Mutating a minibinder against an ADF-H domain-containing protein

Our target is an ADF-H domain-containing protein from Sordariomycetes, with this sequence: MQPATKEIRLSGHMAVVVQVDALEAMKALAAEEGGPGLVMLNVDSLTETIGLVPSNPCPLSISELRQTISTNEPRFTFYRFEHEHAGHKSSPFLFFFTCPAPSGVQAIRSRMLYPLMKRAAIEIAEQECGLVAEKRFEVEHPTELTENLVLEELYPSEDVQNVTKPAWGGVA

The starting minibinder, our first template, is: SKEEKERELEEIAEELPFARRFVELLQRFDFEERRKFVRAAIQELREYREKGDDEDDDDFSPEEMRQFLYLLEIYLALLEEEQ

The two are predicted to dock like this:
Amino acid sequence: MQPATKEIRLSGHMAVVVQVDALEAMKALAAEEGGPGLVMLNVDSLTETIGLVPSNPCPLSISELRQTISTNEPRFTFYRFEHEHAGHKSSPFLFFFTCPAPSGVQAIRSRMLYPLMKRAAIEIAEQECGLVAEKRFEVEHPTELTENLVLEELYPSEDVQNVTKPAWGGVA
Amino acid sequence: SKEEKERELEEIAEELPFARRFVELLQRFDFEERRKFVRAAIQELREYREKGDDEDDDDFSPEEMRQFLYLLEIYLALLEEEQ
Repeated sequence: MQPATKEIRLSGHMAVVVQVDALEAMKALAAEEGGPGLVMLNVDSLTETIGLVPSNPCPLSISELRQTISTNEPRFTFYRFEHEHAGHKSSPFLFFFTCPAPSGVQAIRSRMLYPLMKRAAIEIAEQECGLVAEKRFEVEHPTELTENLVLEELYPSEDVQNVTKPAWGGVA
Repeated sequence: SKEEKERELEEIAEELPFARRFVELLQRFDFEERRKFVRAAIQELREYREKGDDEDDDDFSPEEMRQFLYLLEIYLALLEEEQ
């Protein structure tokens, strides 16, 4: 029996199918304030449906988040990043797209599908759930996600003027 | 010719449902993003074929992979002709 799904029409005349529990999880994340929060999504390569990856204990830091994200399968991750910077607390929503190279012969369809579904996942979160990521990150392997990478994107150095962004973690 | 490329693309898309869906998803993107995604996909397929692992790949048959690669090459050519 398939999970309950909903077809959502997006900009550009595209319709995307999403599991209802994924929508509910994103709405719940958007509605809560304070503290860390996590919603992790996948895409079924056969049905091209955006689904919810089963909940894990919510990571308290980028370091714990990195350890939570699959090293074998692609993921779209929304994370409420509670932190303090220069005496100010904030909890922005961050988006991470991770697409690790699988070992051995693996599902090429999945690796090609996820990048095309990334914008859909972001639009669904915003349009249907009120979940707006302040910064977006894209890396191949979760180990590339470090707290310094995230903080540099959130708080660029005054002397850098963003002349060169890191190739990883830059949201293009 | 442009008309011949469009016909060939449609023929492959009718025969290979994943290719049809991939092209449909690309319609959401502007020229630069379509070009980027298609070039990345072509590179990935070529690298996979160069490894010689096609007999172990349960995602695509060798013929499906050749058809999909050819479709992507046609799609890219059509994009560049429009710009």

All the structures and binding effects described here come from a predictive model, and none has been measured at the bench.

We begin with Leu26Glu + Asp59Glu, which is predicted to bind far worse. In the template, Leu26 grazes target Leu116, while Asp59 hydrogen-bonds to the backbone of target Ala107 and Ile108. The model cannot place the mutant reliably. A charge beside a greasy leucine may be unwelcome, but we cannot separate the two mutations.

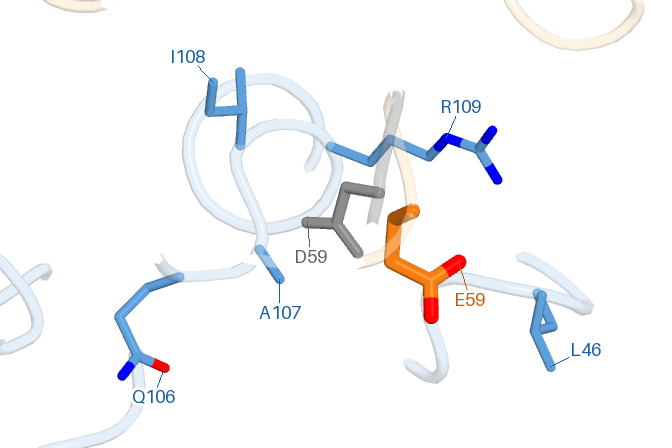
Asp59Glu is overlaid on the template's pose near target Ala107, Ile108 and Arg109, with the old side chain gray, the new one orange and target residues blue. Here and below, any dashes link polar atoms that lie close in one sampled model; the text goes by what most predictions agree on, which may be fewer bonds.

Arg21Tyr + Glu33Trp is less likely to bind, by the model. Arg21 forms a salt bridge with target Glu48, and Glu33 forms one with target Arg119. Neutral aromatic rings cannot preserve those charge pairs, which plausibly explains the loss, though the mutant's position is uncertain.

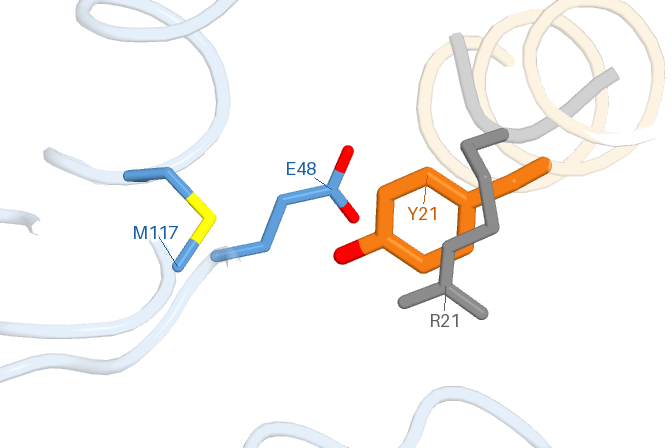
Arg21Tyr is shown with target Glu48 and Met117.

With Phe29Tyr + Asp56Lys, the design is predicted to bind far better. Phe29, in a loop, rests against target Leu116 and Arg119. Tyrosine keeps the Arg119 packing and, with a hydroxyl to offer, hydrogen-bonds to the backbone of Leu116. Position 56 only brushes target Val105 before and after, so tyrosine is the likelier contributor, although it is not tested alone. This mutant becomes the template.

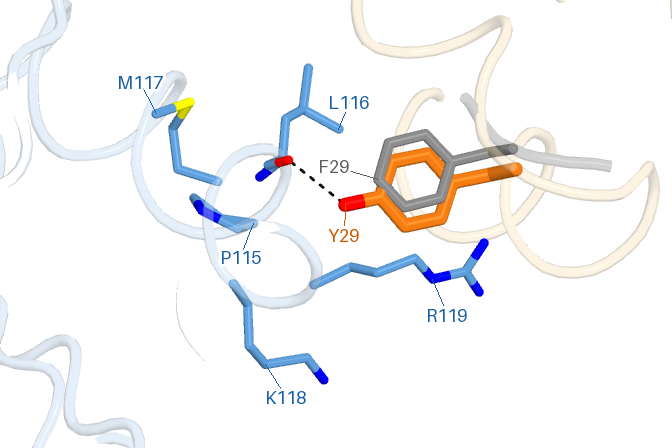
Phe29Tyr is shown beside the target stretch from Pro115 to Arg119.

Next comes Arg21Glu + Leu45Val, predicted to bind much worse. There is no trustworthy structure for it, so we reason from the template. Reversing the charge at 21 would turn attraction to target Glu48 into repulsion, and valine may be too short to reach target Ile108 and Met112 as Leu45 does.

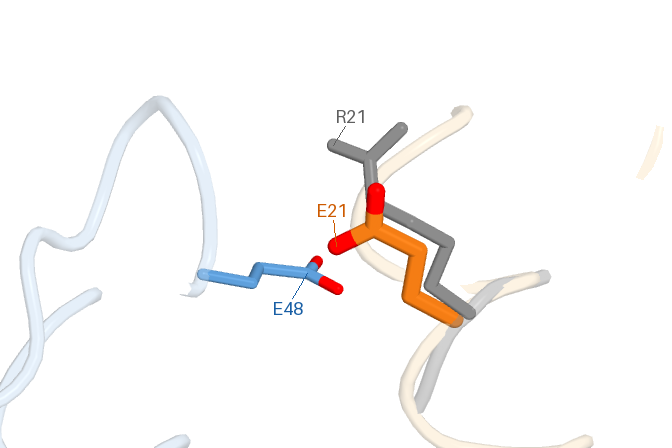
Arg21Glu is overlaid on the template's pose beside target Glu48.

Glu55Asp + Phe60Tyr is far less likely to bind, by the model. Both mutations lie in a binder loop. Position 55 loses its faint contact with target Gly104 and Val105, while either ring at 60 lies against target Ile108 and Arg109. Neighboring binder Asp59 loses a hydrogen bond to the backbone of Arg109. The loop may be disturbed, but these small changes hardly explain so large a drop.

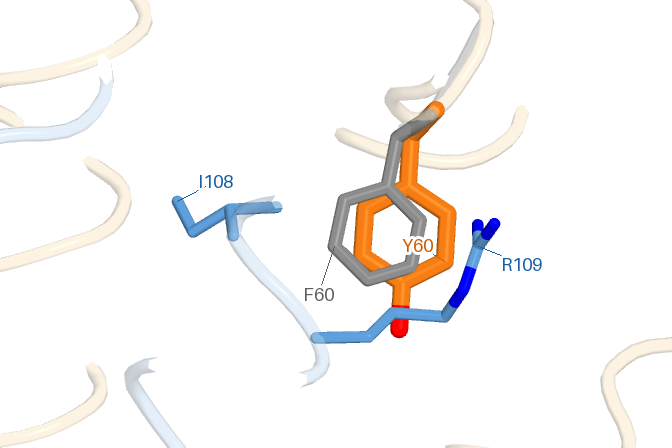
Phe60Tyr is shown with target Ile108 and Arg109, with the template overlaid on the mutant's pose.

Glu44Val + Glu55Met + Phe60Tyr is also predicted to bind far worse. Valine, in the third helix, gives up the salt bridge from Glu44 to target Arg111 and scarcely reaches the surface. Met55 only skims target Ile108, and Tyr60 keeps target Arg109 but leaves Ile108. Binder Asp57 gains a salt bridge to Arg109, yet Asp59 again loses its hydrogen bond there. That repetition casts suspicion on the shared tyrosine.

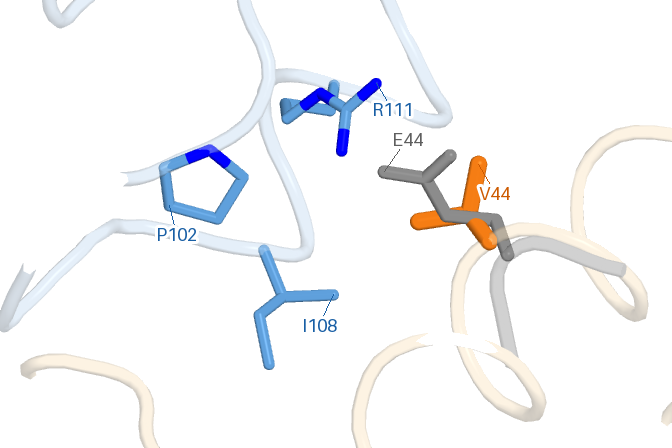
Glu44Val is shown with target Pro102, Ile108 and Arg111.

Arg28Ile + Tyr48Lys leaves the design less likely to bind, by the model. Ile28 retains the arginine's packing against target Met14 and adds contact with target Arg119. Lys48, however, hardly meets target Ile108, where the tyrosine ring rests in the template. Losing that hydrophobic cover may outweigh any gain at 28.

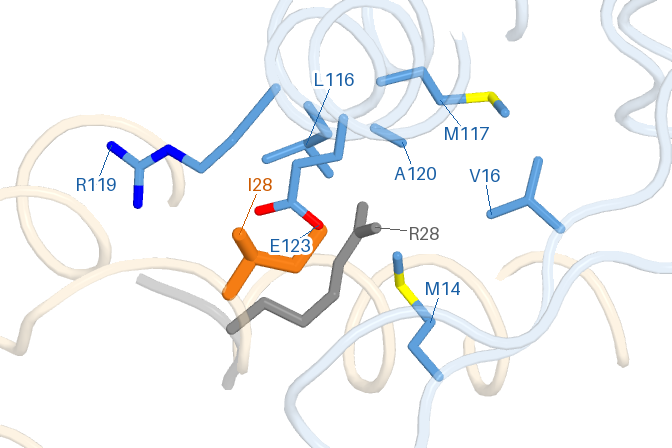
Arg28Ile is shown with target residues including Met14, Arg119 and Ala120.

Now take Leu25Met + Leu45Lys, which is predicted to bind far worse. Leu25, in the second helix, nestles among target Met14, Leu116 and Met117, and Leu45 covers target Ile108 and Met112. The mutant has no dependable placement. Methionine is a fairly conservative replacement, so a charged lysine on that oily surface seems the likelier problem.

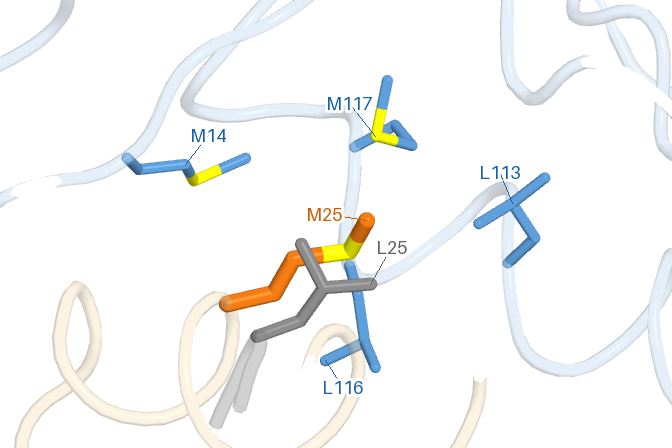
Leu25Met is shown among target Met14, Leu113, Leu116 and Met117.

Tyr29Asn + Lys56Phe is much less likely to bind, by the model. The short asparagine loses both the tyrosine's hydrogen bond to target Leu116 and its packing against target Arg119. Position 56 still just grazes target Val105. This suggests that polarity alone is insufficient at 29, and that the ring's reach matters.

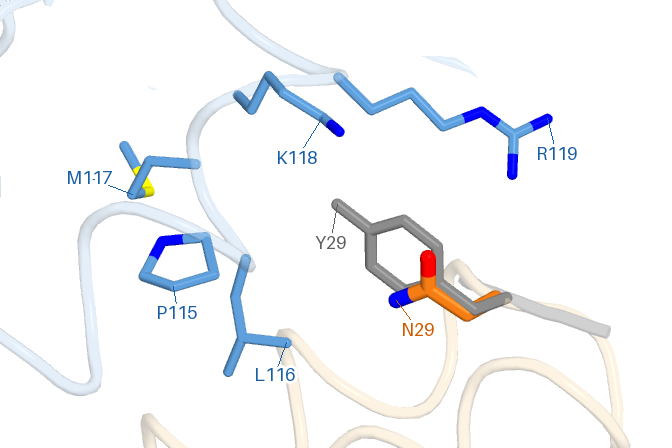
Tyr29Asn is shown beside target Pro115 through Arg119.

For Phe37Leu + Lys56Asn, the prediction is worse binding. Phe37, in the third helix, covers target Pro115 and Leu116, whereas the smaller leucine only brushes Pro115. Position 56 remains peripheral. Binder Tyr29 gains hydrogen bonds to the target backbone at Pro115 and Arg119, but these apparently do not make up for the thinner packing in this mutant.

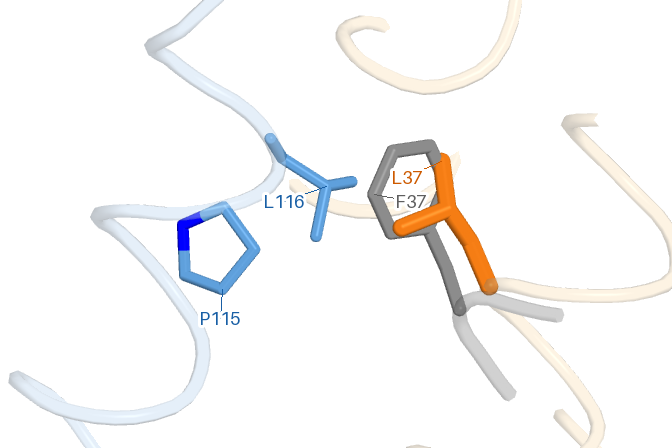
Phe37Leu is shown with target Pro115 and Leu116.

Arg28His + Ala41Val is predicted to bind far worse. Histidine stays against target Met14 and adds a hydrogen bond to the backbone of target Ser11. Valine presses on target Met112, which alanine hardly reaches, while binder Phe68 loses its contact with that methionine. Crowding around Met112 is one possible reading, and it warns us that new contacts can come with the loss of old ones.

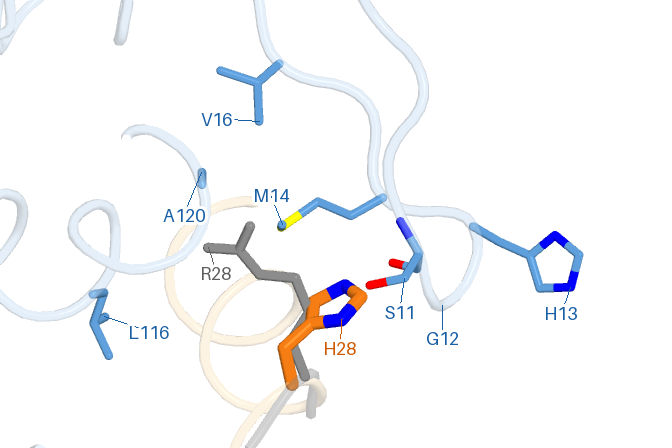
Arg28His is shown with target residues including Ser11, Met14 and Ala120.

Phe18Asp + Leu25Ile makes the design far less likely to bind, by the model. Aspartate loses the packing of Phe18 against target Arg109 and Met112. Isoleucine, branched nearer the backbone than leucine, trades target Met14 and Met117 for Leu113. The whole binder shifts, and its Phe22, Leu26 and Phe37 all come away from target Leu116, so the hydrophobic fit appears broadly disrupted.

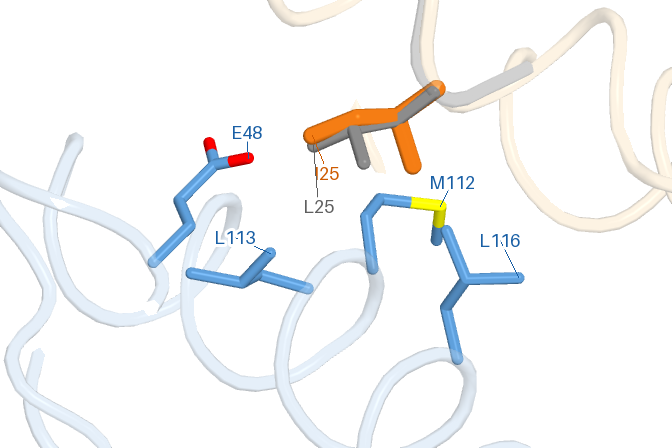
Leu25Ile is shown with target Glu48, Met112, Leu113 and Leu116, with the template overlaid on the mutant's pose.

Then we have Arg28Leu + Phe37Leu, which is predicted to bind better. Leu28 keeps the arginine's contact with target Met14 and also lies against target Arg119 and Ala120. Leu37 holds target Pro115 but gives up Leu116, and binder Tyr29 again gains backbone partners. Since Phe37Leu also appears in a less favorable mutant, the benefit probably comes from nonpolar packing by Leu28, or from the combination. Both mutations enter the template.

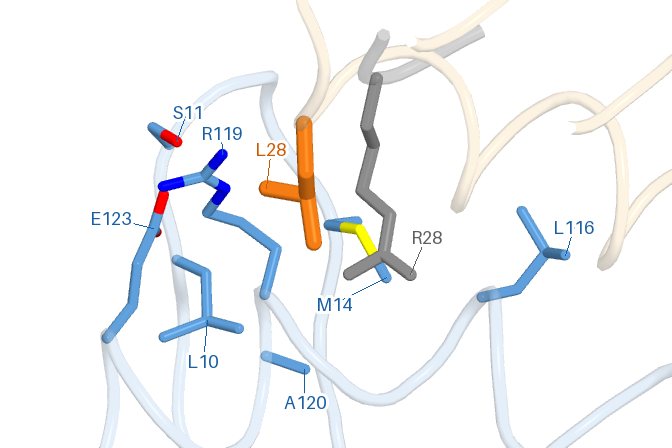
Arg28Leu is shown with target residues including Met14, Arg119 and Ala120.

Phe22Glu + Leu25Phe + Leu37Ala is predicted to bind much worse, and the model finds no convincing way to seat it. Glutamate puts a charge where Phe22 covers target Met112 and Leu116, phenylalanine adds bulk near target Met14, and alanine shortens the side chain reaching target Pro115. Any of these could contribute.

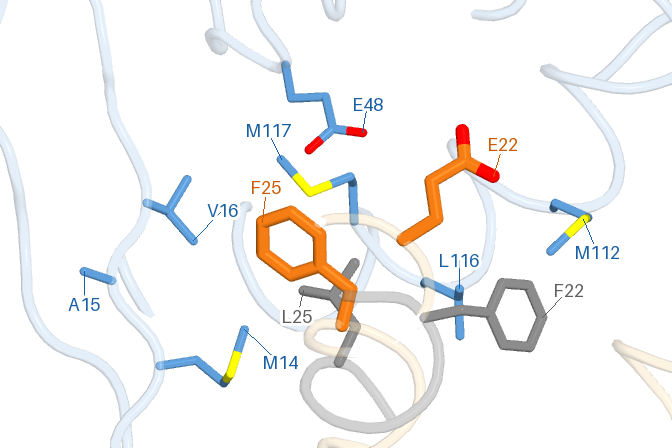
Leu25Phe and Phe22Glu are shown with target residues including Met14, Met112 and Leu116.

Leu26Ser + Glu44Ile + Asp59Glu is more likely to bind, by the model. Serine largely lets go of target Leu116. Ile44 exchanges the glutamate's polar contacts for packing against target Arg111 and Met112, and binder Glu47 takes over the Arg111 salt bridge. Glu59, one carbon longer than aspartate, forms a salt bridge with target Arg109 and hydrogen-bonds to the target backbone at Ile108 and Arg109. Together, these gains seem to outweigh the losses, including the bridge from binder Glu33 to target Arg119. Glu59 also appears in our first mutant, which points to Glu26 as the trouble there, though the backgrounds differ. All three mutations join the template.

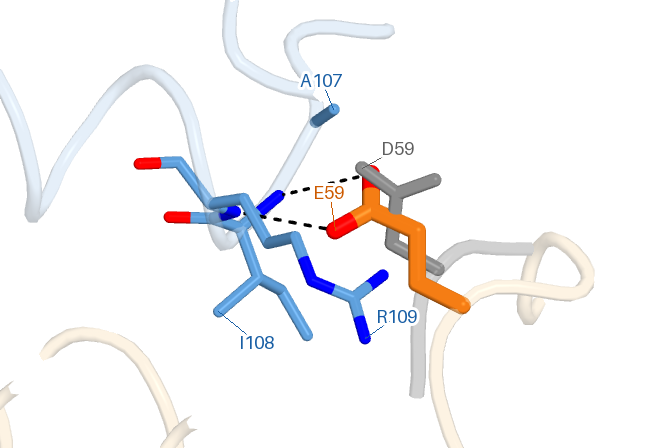
Asp59Glu is shown with target Ala107, Ile108 and Arg109.

With Phe22Tyr + Leu25Tyr, the design is predicted to bind worse. Tyr22 keeps the phenylalanine's contacts with target Met112 and Leu116, while Tyr25 spreads farther than leucine and hydrogen-bonds to target Glu48. However, binder Arg21 loses its hydrogen bond to target Ala15 and sits near the like-charged target Arg109, which loses its salt bridge with binder Glu59. The larger side chains may be upsetting the nearby charge pairing.

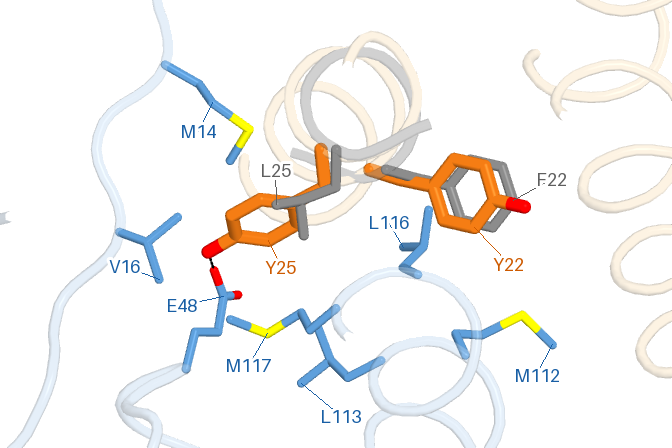
Leu25Tyr and Phe22Tyr are shown with target residues including Glu48, Met112 and Leu116.

The best design therefore carries Leu26Ser + Arg28Leu + Phe29Tyr + Phe37Leu + Glu44Ile + Asp56Lys + Asp59Glu. It is predicted to bind far better than the start, with a confidently modelled interface, and its sequence is: SKEEKERELEEIAEELPFARRFVELSQLYDFEERRKLVRAAIQILREYREKGDDEKDDEFSPEEMRQFLYLLEIYLALLEEEQ

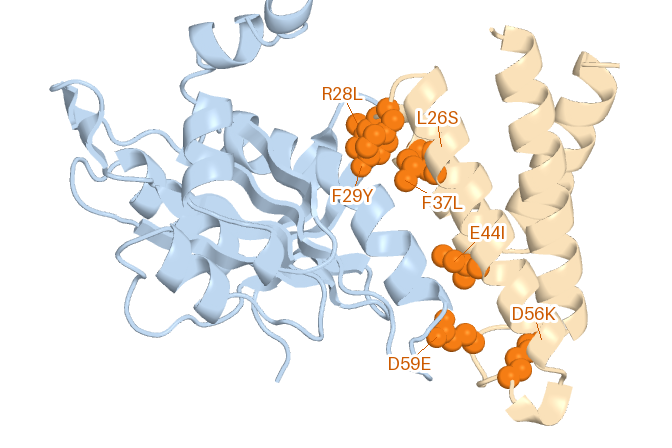
The final complex shows the target in pale blue and the binder in pale orange, with side chains that differ from the start as orange spheres.

So what does this target want? The predictions favor a hydrophobic face against the target helix bearing Ile108, Met112, Pro115 and Leu116, extending to target Met14. The binder supplies it with aromatic rings at 18, 22, 48, 60 and 68, leucines at 25, 28, 37 and 45, isoleucine at 44 and a small alanine at 41. Around that face, they favor polar groups with enough reach: binder Tyr29 for the target backbone near Leu116, and binder Arg21, Glu47 and Glu59 for target Glu48, Arg111 and Arg109, respectively.

They argue against charges at binder positions 18, 22, 26, 45 and 48, against removing the positive charge at 21 or shortening 29, and against extra bulk at 25 and 41 or an added hydroxyl at 60. Because every mutant combines mutations, these preferences are inferences. Taken together, they favor a snug, uncharged center with well-matched polar partners at its edges.